A surface of helices and loops crowded with lysines and carboxylates is awkward to bind: charged groups that give up their water need replacement partners, and few hydrophobic side chains are on offer. This was the problem facing an antibody Fv against Intracellular protease 1. Every structure here was predicted, and all binding outcomes were inferred from those models rather than measured.

Target: MKKVMILIENLFDEQELIYPYHRLREDFEVVLVGSKKDEAYKSKAGFSLKSDLASEEINPEEYEALFIPGGFSPDYMRRTEATVNLVKMFIKTGKPVAAICHGPWMLASADAIKDKEVTSFFSIKNDMIHAGGIWIDKEVVVSDNILTSRNPGDLPALMKKIVEMI

Starting Fv: VH: QVQLQQPGAELVQPGTSVRLSCKASGYTFTEYFMHWVKQRPGQGLEWIGEIYPPLGYANYNEKFKTKATLTVDKSSSTAYMQLSSLTSEDSAVYYCTRELSVTNYFAYWGQGTLVTVSA VL: DIQMTQSPASLSASVGETVTITCRASGNIYKSLAWYQQKQGKSPQLLVYNAKRLADGVPSRFSGSESGTQYSLKINSLQPEDFGSYYCQHHRRLPLTFGSGTKLELK

The predicted pose of the binder on its target:
Amino acid sequence: MKKVMILIENLFDEQELIYPYHRLREDFEVVLVGSKKDEAYKSKAGFSLKSDLASEEINPEEYEALFIPGGFSPDYMRRTEATVNLVKMFIKTGKPVAAICHGPWMLASADAIKDKEVTSFFSIKNDMIHAGGIWIDKEVVVSDNILTSRNPGDLPALMKKIVEMI
Amino acid sequence: QVQLQQPGAELVQPGTSVRLSCKASGYTFTEYFMHWVKQRPGQGLEWIGEIYPPLGYANYNEKFKTKATLTVDKSSSTAYMQLSSLTSEDSAVYYCTRELSVTNYFAYWGQGTLVTVSA
Amino acid sequence: DIQMTQSPASLSASVGETVTITCRASGNIYKSLAWYQQKQGKSPQLLVYNAKRLADGVPSRFSGSESGTQYSLKINSLQPEDFGSYYCQHHRRLPLTFGSGTKLELK
């Protein structure tokens, strides 16, 4: 069974982690990857979920996709050098990478969006532009192997698209 | 100004190994993947592999997986490629090259090292 | 693995002419296509990435285009410095592969 990753950190958006988690489990083995192994992280609403592995343990060759949920959690993710390195390494494989809401902050930190069409939650539009991206107001923006979306309302379209690309 | 400095030539004997160097300057060595590309005379270009300097994480073209070993020395900002069990098929120009960003296309190239495997 | 089929293998043209070189990918590369110029005895130089984006310092007489899995490099009004070899390369996923090259020679 193919394996896929979802990043996890404190203050994740419940909808943007939990829905992709269970949707992807329909077809794939899903591994939750945090800054630390077996660490409990709390969502914005206080829901707790444990990571399976730490970013530093990941061999990108073993995985078929990477999903980056939003909330405020990408701000915590980008403080962890191992997590930024993982995003960089995985983008280089050409396998699907999806980021929703504030998740595109991780793509900016990985220096992965220069001259690419992307979207995000509206409040970080200027961050994407200053990172060199071309911001588009659409529910799913696909550039090469990178998929981006704006908010939880976009999740059905985003998840349909990423599953098709795996 | 980004520069990738390679020695011009290496003359080597069949069955031996050689380690090619690529000294980087003008940028933060640990922020970018380094790639290696082979070009035989009259032949096209072949991607050998890449290495991410902070971790020493390398990915190889399957064709070269047992031929080439990529390493780095972060303190000297130098990437290395060791070619093992040399044959005449390994006589070529070998380039180190750096991608523009996290992108898999190559904006900066070394001058290349001509490896000649003498009979 | 994705293979790149490049044509023509060689091309003769005069200064001032317009030429087109093509590459076909064996699968969908989603516009992840670069073009390089290599002059005799020199390293390759990046001309185009993402199918159409000119690298810094590349003259506007160079342009890239795509249709499906076919990609083209067009050189309008050839200059003397444009003669040399041209290679395409997909940057979609590993392994990265190059086209076989096109040698552009002065007629």

Heavy- and light-chain residues carry the prefixes H: and L:, target residues have none, and numbering is sequential along each chain. In the starting model, the heavy chain lay against the helix bearing N85, K88, M89 and K92, while the light chain reached loop residues G94, D115, D144 and N145. Each variant was made from, and compared with, the incumbent, meaning the best design up to that point.

## Variant 1: H:F33Y

The H:F33Y swap in CDR-H1 left predicted affinity essentially unchanged. Phenylalanine had packed against M89 and K92, whereas tyrosine kept only the K92 contact, and its hydroxyl found no hydrogen-bond partner on the target. Losing M89 had no evident cost here, and the starting design remained the incumbent.

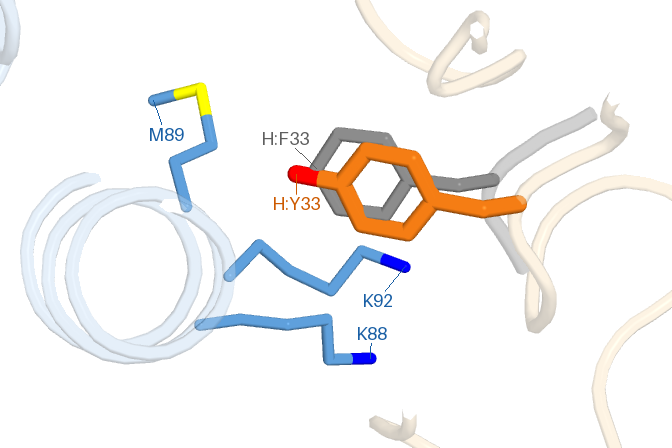
H:F33Y near K88, M89 and K92, with the old side chain in gray, the new one in orange and target residues in blue. Throughout, dashed lines are the polar contacts of just the one model drawn; the description keeps to bonds found in a majority of the models.

## Variant 2: H:N104P

H:N104P, in CDR-H3, produced a large predicted loss. The asparagine had packed against K92 and hydrogen-bonded to both its side chain and its backbone. With proline, the complex could not be modelled reliably, so no new contacts could be read. Proline cannot donate hydrogen bonds and restricts the backbone, and either property may have been responsible. The asparagine stayed.

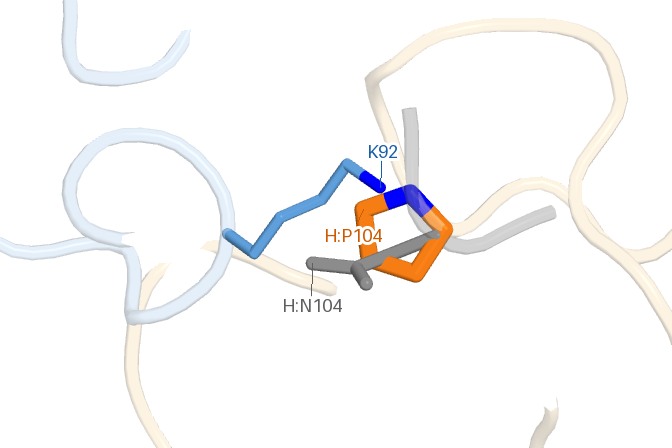
The H:N104P swap and target residue K92.

## Variant 3: H:E99T

Predicted affinity decreased sharply with H:E99T, also in CDR-H3. The glutamate had lain against K92 and formed a salt bridge with it; the threonine variant yielded no dependable binding arrangement. A short, neutral side chain probably left the lysine's charge poorly compensated, even with H:E50 still available. The swap was dropped.

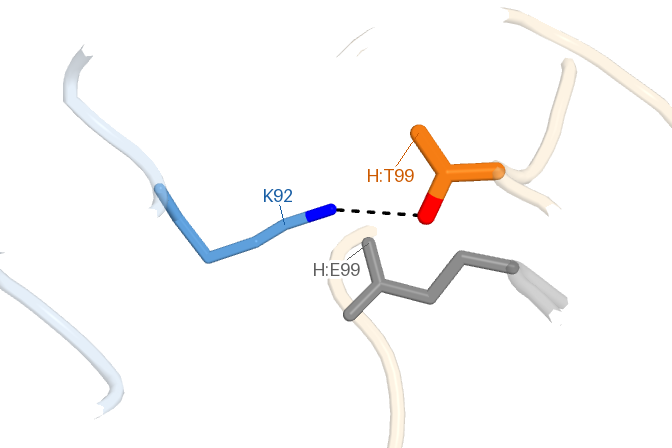
H:E99T shown with K92 of the target.

## Variant 4: H:S101I

Swapping in isoleucine, H:S101I, gave a predicted gain. This CDR-H3 serine had only grazed D111, but isoleucine packed against D111, A112 and K114. Even a charged loop offers nonpolar surface, such as an alanine methyl or a lysine's carbon chain, and covering it probably helped. Nearby, H:Y32 gained a hydrogen bond to D111 and the H:T103 backbone gained one to K92, while H:V102 lost contact with I91. This variant became the incumbent.

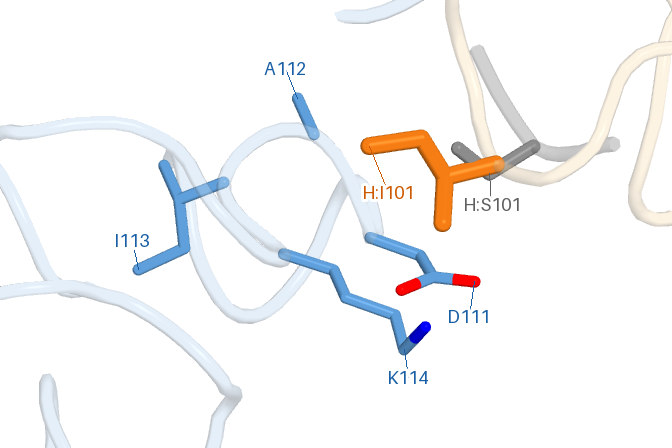
H:S101I beside the target stretch D111, A112, I113 and K114.

## Variant 5: H:L100R

At the neighbouring CDR-H3 position, H:L100R led to a predicted loss. Leucine had made only glancing contact with K114. Arginine packed against that lysine and formed a salt bridge with D115, but in doing so brought two positive charges together. H:L55 picked up contact with N85, while L:Y49 stopped packing against D115. Repulsion from K114 may have outweighed the new ion pair, and leucine was retained.

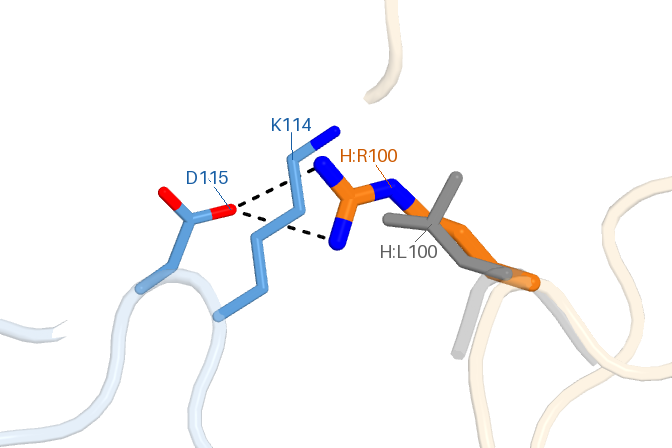
H:L100R with target residues K114 and D115.

## Variant 6: L:R93Q

L:R93Q in CDR-L3 made no appreciable difference to predicted affinity. Arginine had rested against G94 without forming a salt bridge, and glutamine merely brushed T93 and G94. Neither the charge nor that packing seemed to contribute much, and the incumbent stood.

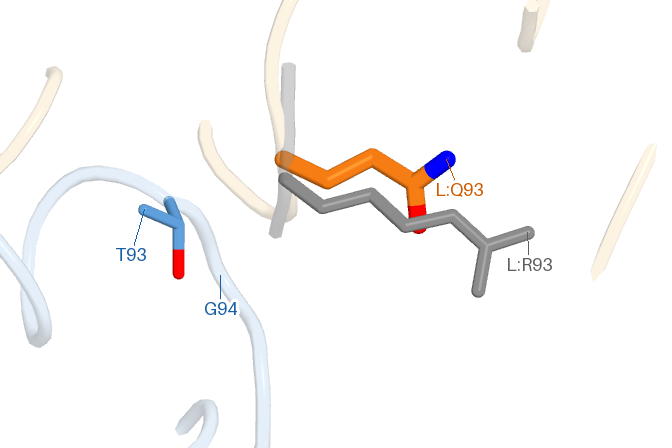
L:R93Q next to the target's T93 and G94.

## Variant 7: L:R92Y

With L:R92Y, also in CDR-L3, predicted affinity decreased. In the incumbent, this arginine hydrogen-bonded to the G94 backbone and packed against N145. Tyrosine lay against D144 and N145, and L:L94 gained contact with K92, but the bond to G94 disappeared. A positively charged hydrogen-bond donor apparently suited this polar patch beside an aspartate better than an aromatic ring did. Arginine was kept.

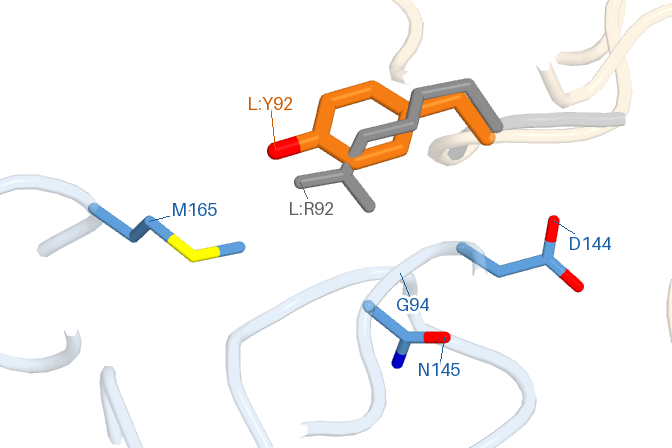
L:R92Y among target residues G94, D144, N145 and M165.

## Variant 8: H:Y57A

The CDR-H2 swap H:Y57A resulted in a predicted loss. Tyrosine had covered P60 and M89, one of the site's few hydrophobic patches, whereas alanine made no lasting contact with the target. H:V102 also lost its packing against D111. A methyl group was presumably too small to shield the patch from water, and the swap was not carried forward.

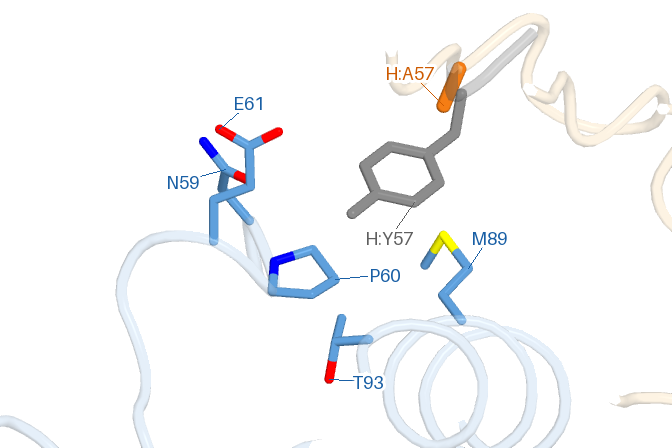
H:Y57A with N59, P60, E61, M89 and T93 of the target.

## Variant 9: H:F33G

A large predicted loss followed H:F33G. Where the CDR-H1 phenylalanine had packed against M89 and K92, glycine scarcely reached K92. The H:N104 hydrogen bond to the K92 side chain vanished, as did the one from the H:E31 backbone to K88. New contacts formed between H:Y57 and the E61 backbone, H:V102 and I91, and L:Y30 and V142, but did not compensate.

Since tyrosine had been tolerated without touching M89, the ring's main job was probably to support K92 and the groups around it. Glycine may also have loosened the loop. The incumbent was unchanged.

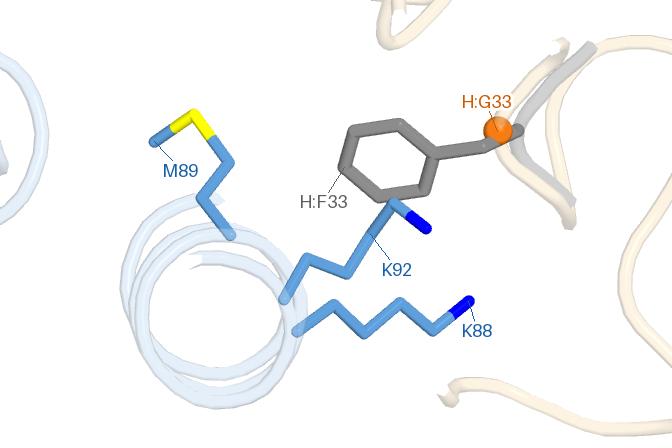
H:F33G facing target residues K88, M89 and K92.

## Variant 10: H:P54K

Predicted affinity increased with H:P54K in CDR-H2. Proline had made no consistent contact with the target, while lysine reached far enough to form a salt bridge with E81 and a hydrogen bond to N85. It also came close to the like charge of K88, but K88 gained a salt bridge with H:E31, which may have eased the repulsion. H:L55 added packing against N85. The new polar pairings plausibly explained the gain, and this variant took over as incumbent.

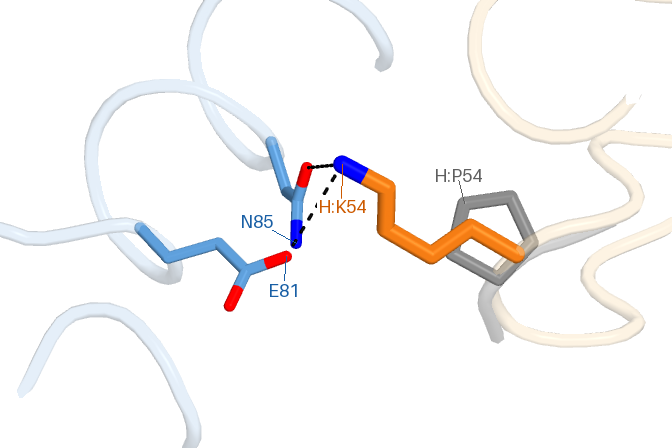
H:P54K alongside the target's E81 and N85.

## Variant 11: H:L100R

Tried on the incumbent that now carried H:K54, H:L100R gave a predicted loss. Leucine had no persistent target contact in this background. Arginine once more paired with D115 while pressing against the positively charged K114. This time L:Y49 lost no packing, which made the charge clash the more likely explanation for both results. H:L100 stayed.

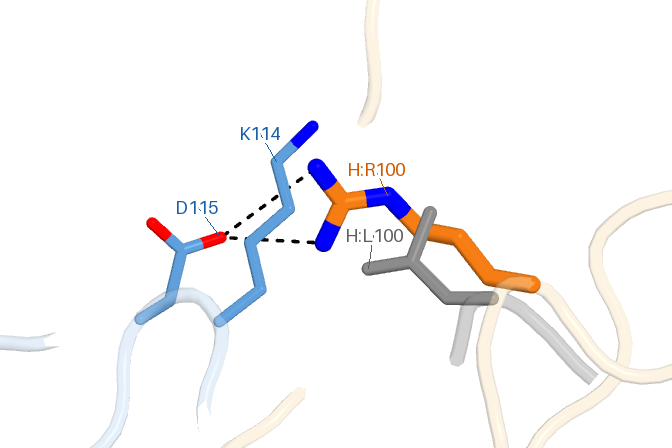
Target residues K114 and D115 around the H:L100R swap.

## Variant 12: L:L94R

L:L94R, in CDR-L3, brought a predicted gain. Leucine had only skimmed K92 and T93. Arginine formed a salt bridge with E61, hydrogen-bonded to the K92 backbone and packed against T93, its long chain and broad guanidinium group apparently serving these partners at once.

Elsewhere, H:Y57 gained a hydrogen bond to E61 and L:R92 regained the salt bridge with D144 seen in the starting model. H:V102 lost packing against D111, L:R93 lost packing against G94, and L:H91 lost a hydrogen bond to D144. This variant became the incumbent.

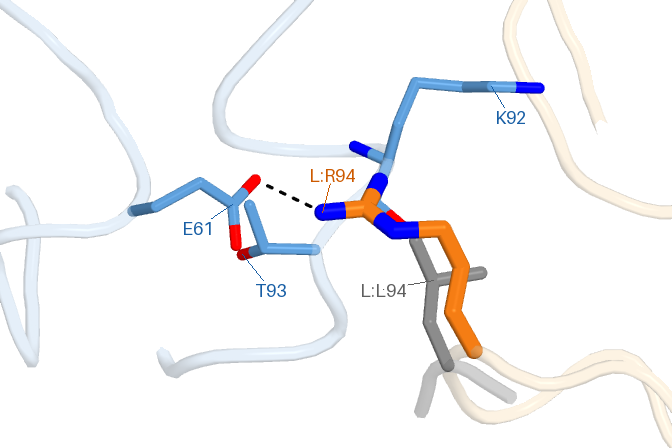
L:L94R with target residues E61, K92 and T93.

## Variant 13: H:F33Y

On the incumbent carrying H:I101, H:K54 and L:R94, H:F33Y decreased predicted affinity. As before, tyrosine kept the ring's contact with K92 and gave up M89. Now, however, the H:Y57 hydrogen bond to E61 and the L:R92 salt bridge with D144 were lost as well. The local change alone did not explain why a once-neutral swap became costly; this interface may have been less able to absorb a small shift. Phenylalanine was retained.

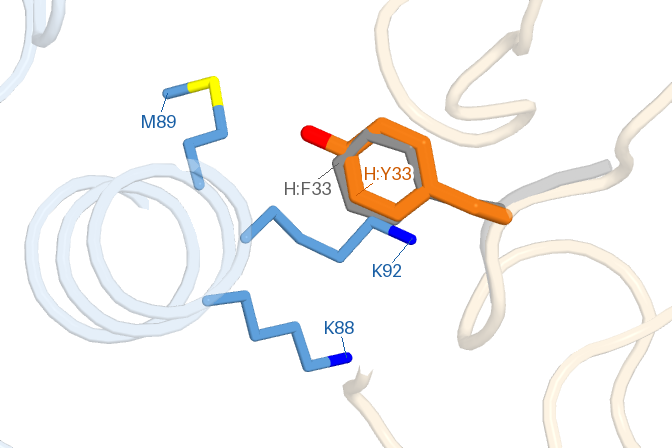
The H:F33Y swap beside K88, M89 and K92 on the target.

## Variant 14: L:R94K

The outcome of L:R94K was a predicted loss. Lysine preserved the charge and the hydrogen bond to the K92 backbone, but neither the E61 salt bridge nor the T93 packing. L:R92 also lost its salt bridge with D144, while L:H91 regained its hydrogen bond there and H:V102 returned to D111. Arginine's reach and multiple donors seemed to matter beyond charge alone, and it was kept.

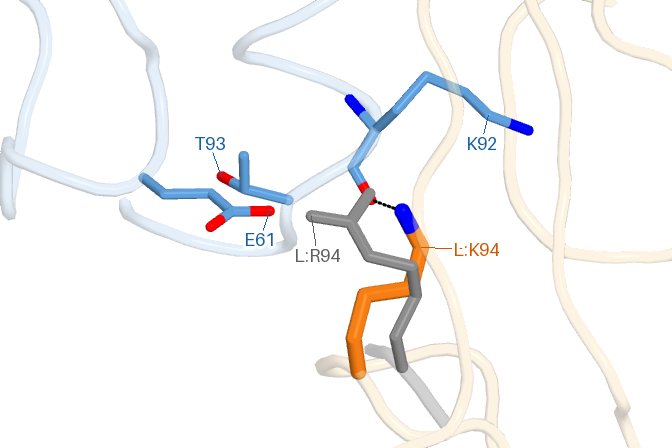
L:R94K near the target's E61, K92 and T93.

## Variant 15: H:Y52E

Predicted affinity decreased steeply with H:Y52E in CDR-H2. Tyrosine had hydrogen-bonded to N85 and packed against N85 and K88. Glutamate formed no salt bridge with K88 and made only marginal contact with M89. H:L55 lost its packing against N85, and H:Y57 its hydrogen bond to E61. The ring probably both covered the helix and steadied its loop neighbours, which a flexible carboxylate could not do. The incumbent stood.

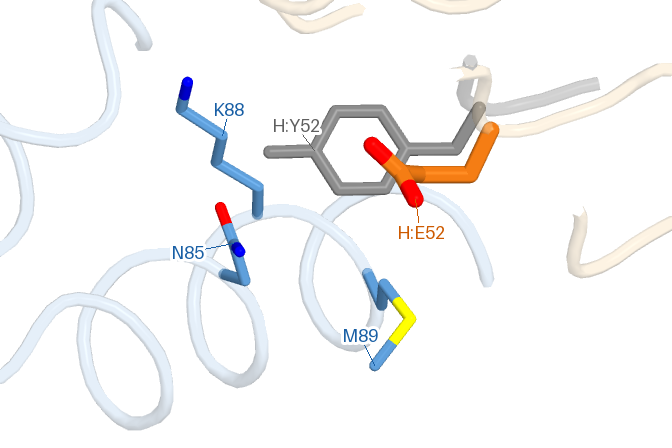
H:Y52E opposite target residues N85, K88 and M89.

## The final design and the target's preferences

The best design was variant 12, combining H:S101I, H:P54K and L:L94R. It showed a large predicted gain over the start, with a confidently modelled interface.

Final Fv: VH: QVQLQQPGAELVQPGTSVRLSCKASGYTFTEYFMHWVKQRPGQGLEWIGEIYPKLGYANYNEKFKTKATLTVDKSSSTAYMQLSSLTSEDSAVYYCTRELIVTNYFAYWGQGTLVTVSA VL: DIQMTQSPASLSASVGETVTITCRASGNIYKSLAWYQQKQGKSPQLLVYNAKRLADGVPSRFSGSESGTQYSLKINSLQPEDFGSYYCQHHRRRPLTFGSGTKLELK

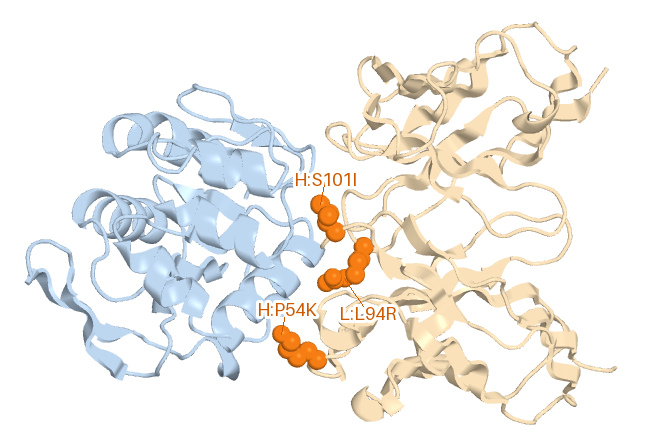
The whole final complex, with the target in pale blue, the binder in pale orange and side chains that differ from the start as orange spheres.

The predictions favored a binder built around K92, with carboxylates at H:E50 and H:E99, hydrogen bonds from H:H35 and H:N104, and the H:F33 ring alongside, although H:E50 and H:H35 were never varied. They also favored aromatic cover from H:Y52 over N85 and K88, and from H:Y57 over P60 and M89.

The predicted gains came from positions that had made little or no contact: hydrophobic H:I101 against the D111–K114 loop, H:K54 reaching E81 and N85, and L:R94 spanning E61 and the K92 backbone. Arginine was also preferred at L:R92, beside G94 and D144, whereas L:R93 tolerated glutamine.

The models argued against removing the interface rings, stripping K92 of its partners, or placing arginine at H:L100, where reaching D115 meant crowding K114. Even conservative swaps, H:F33Y and L:R94K, carried a predicted cost in the final interface.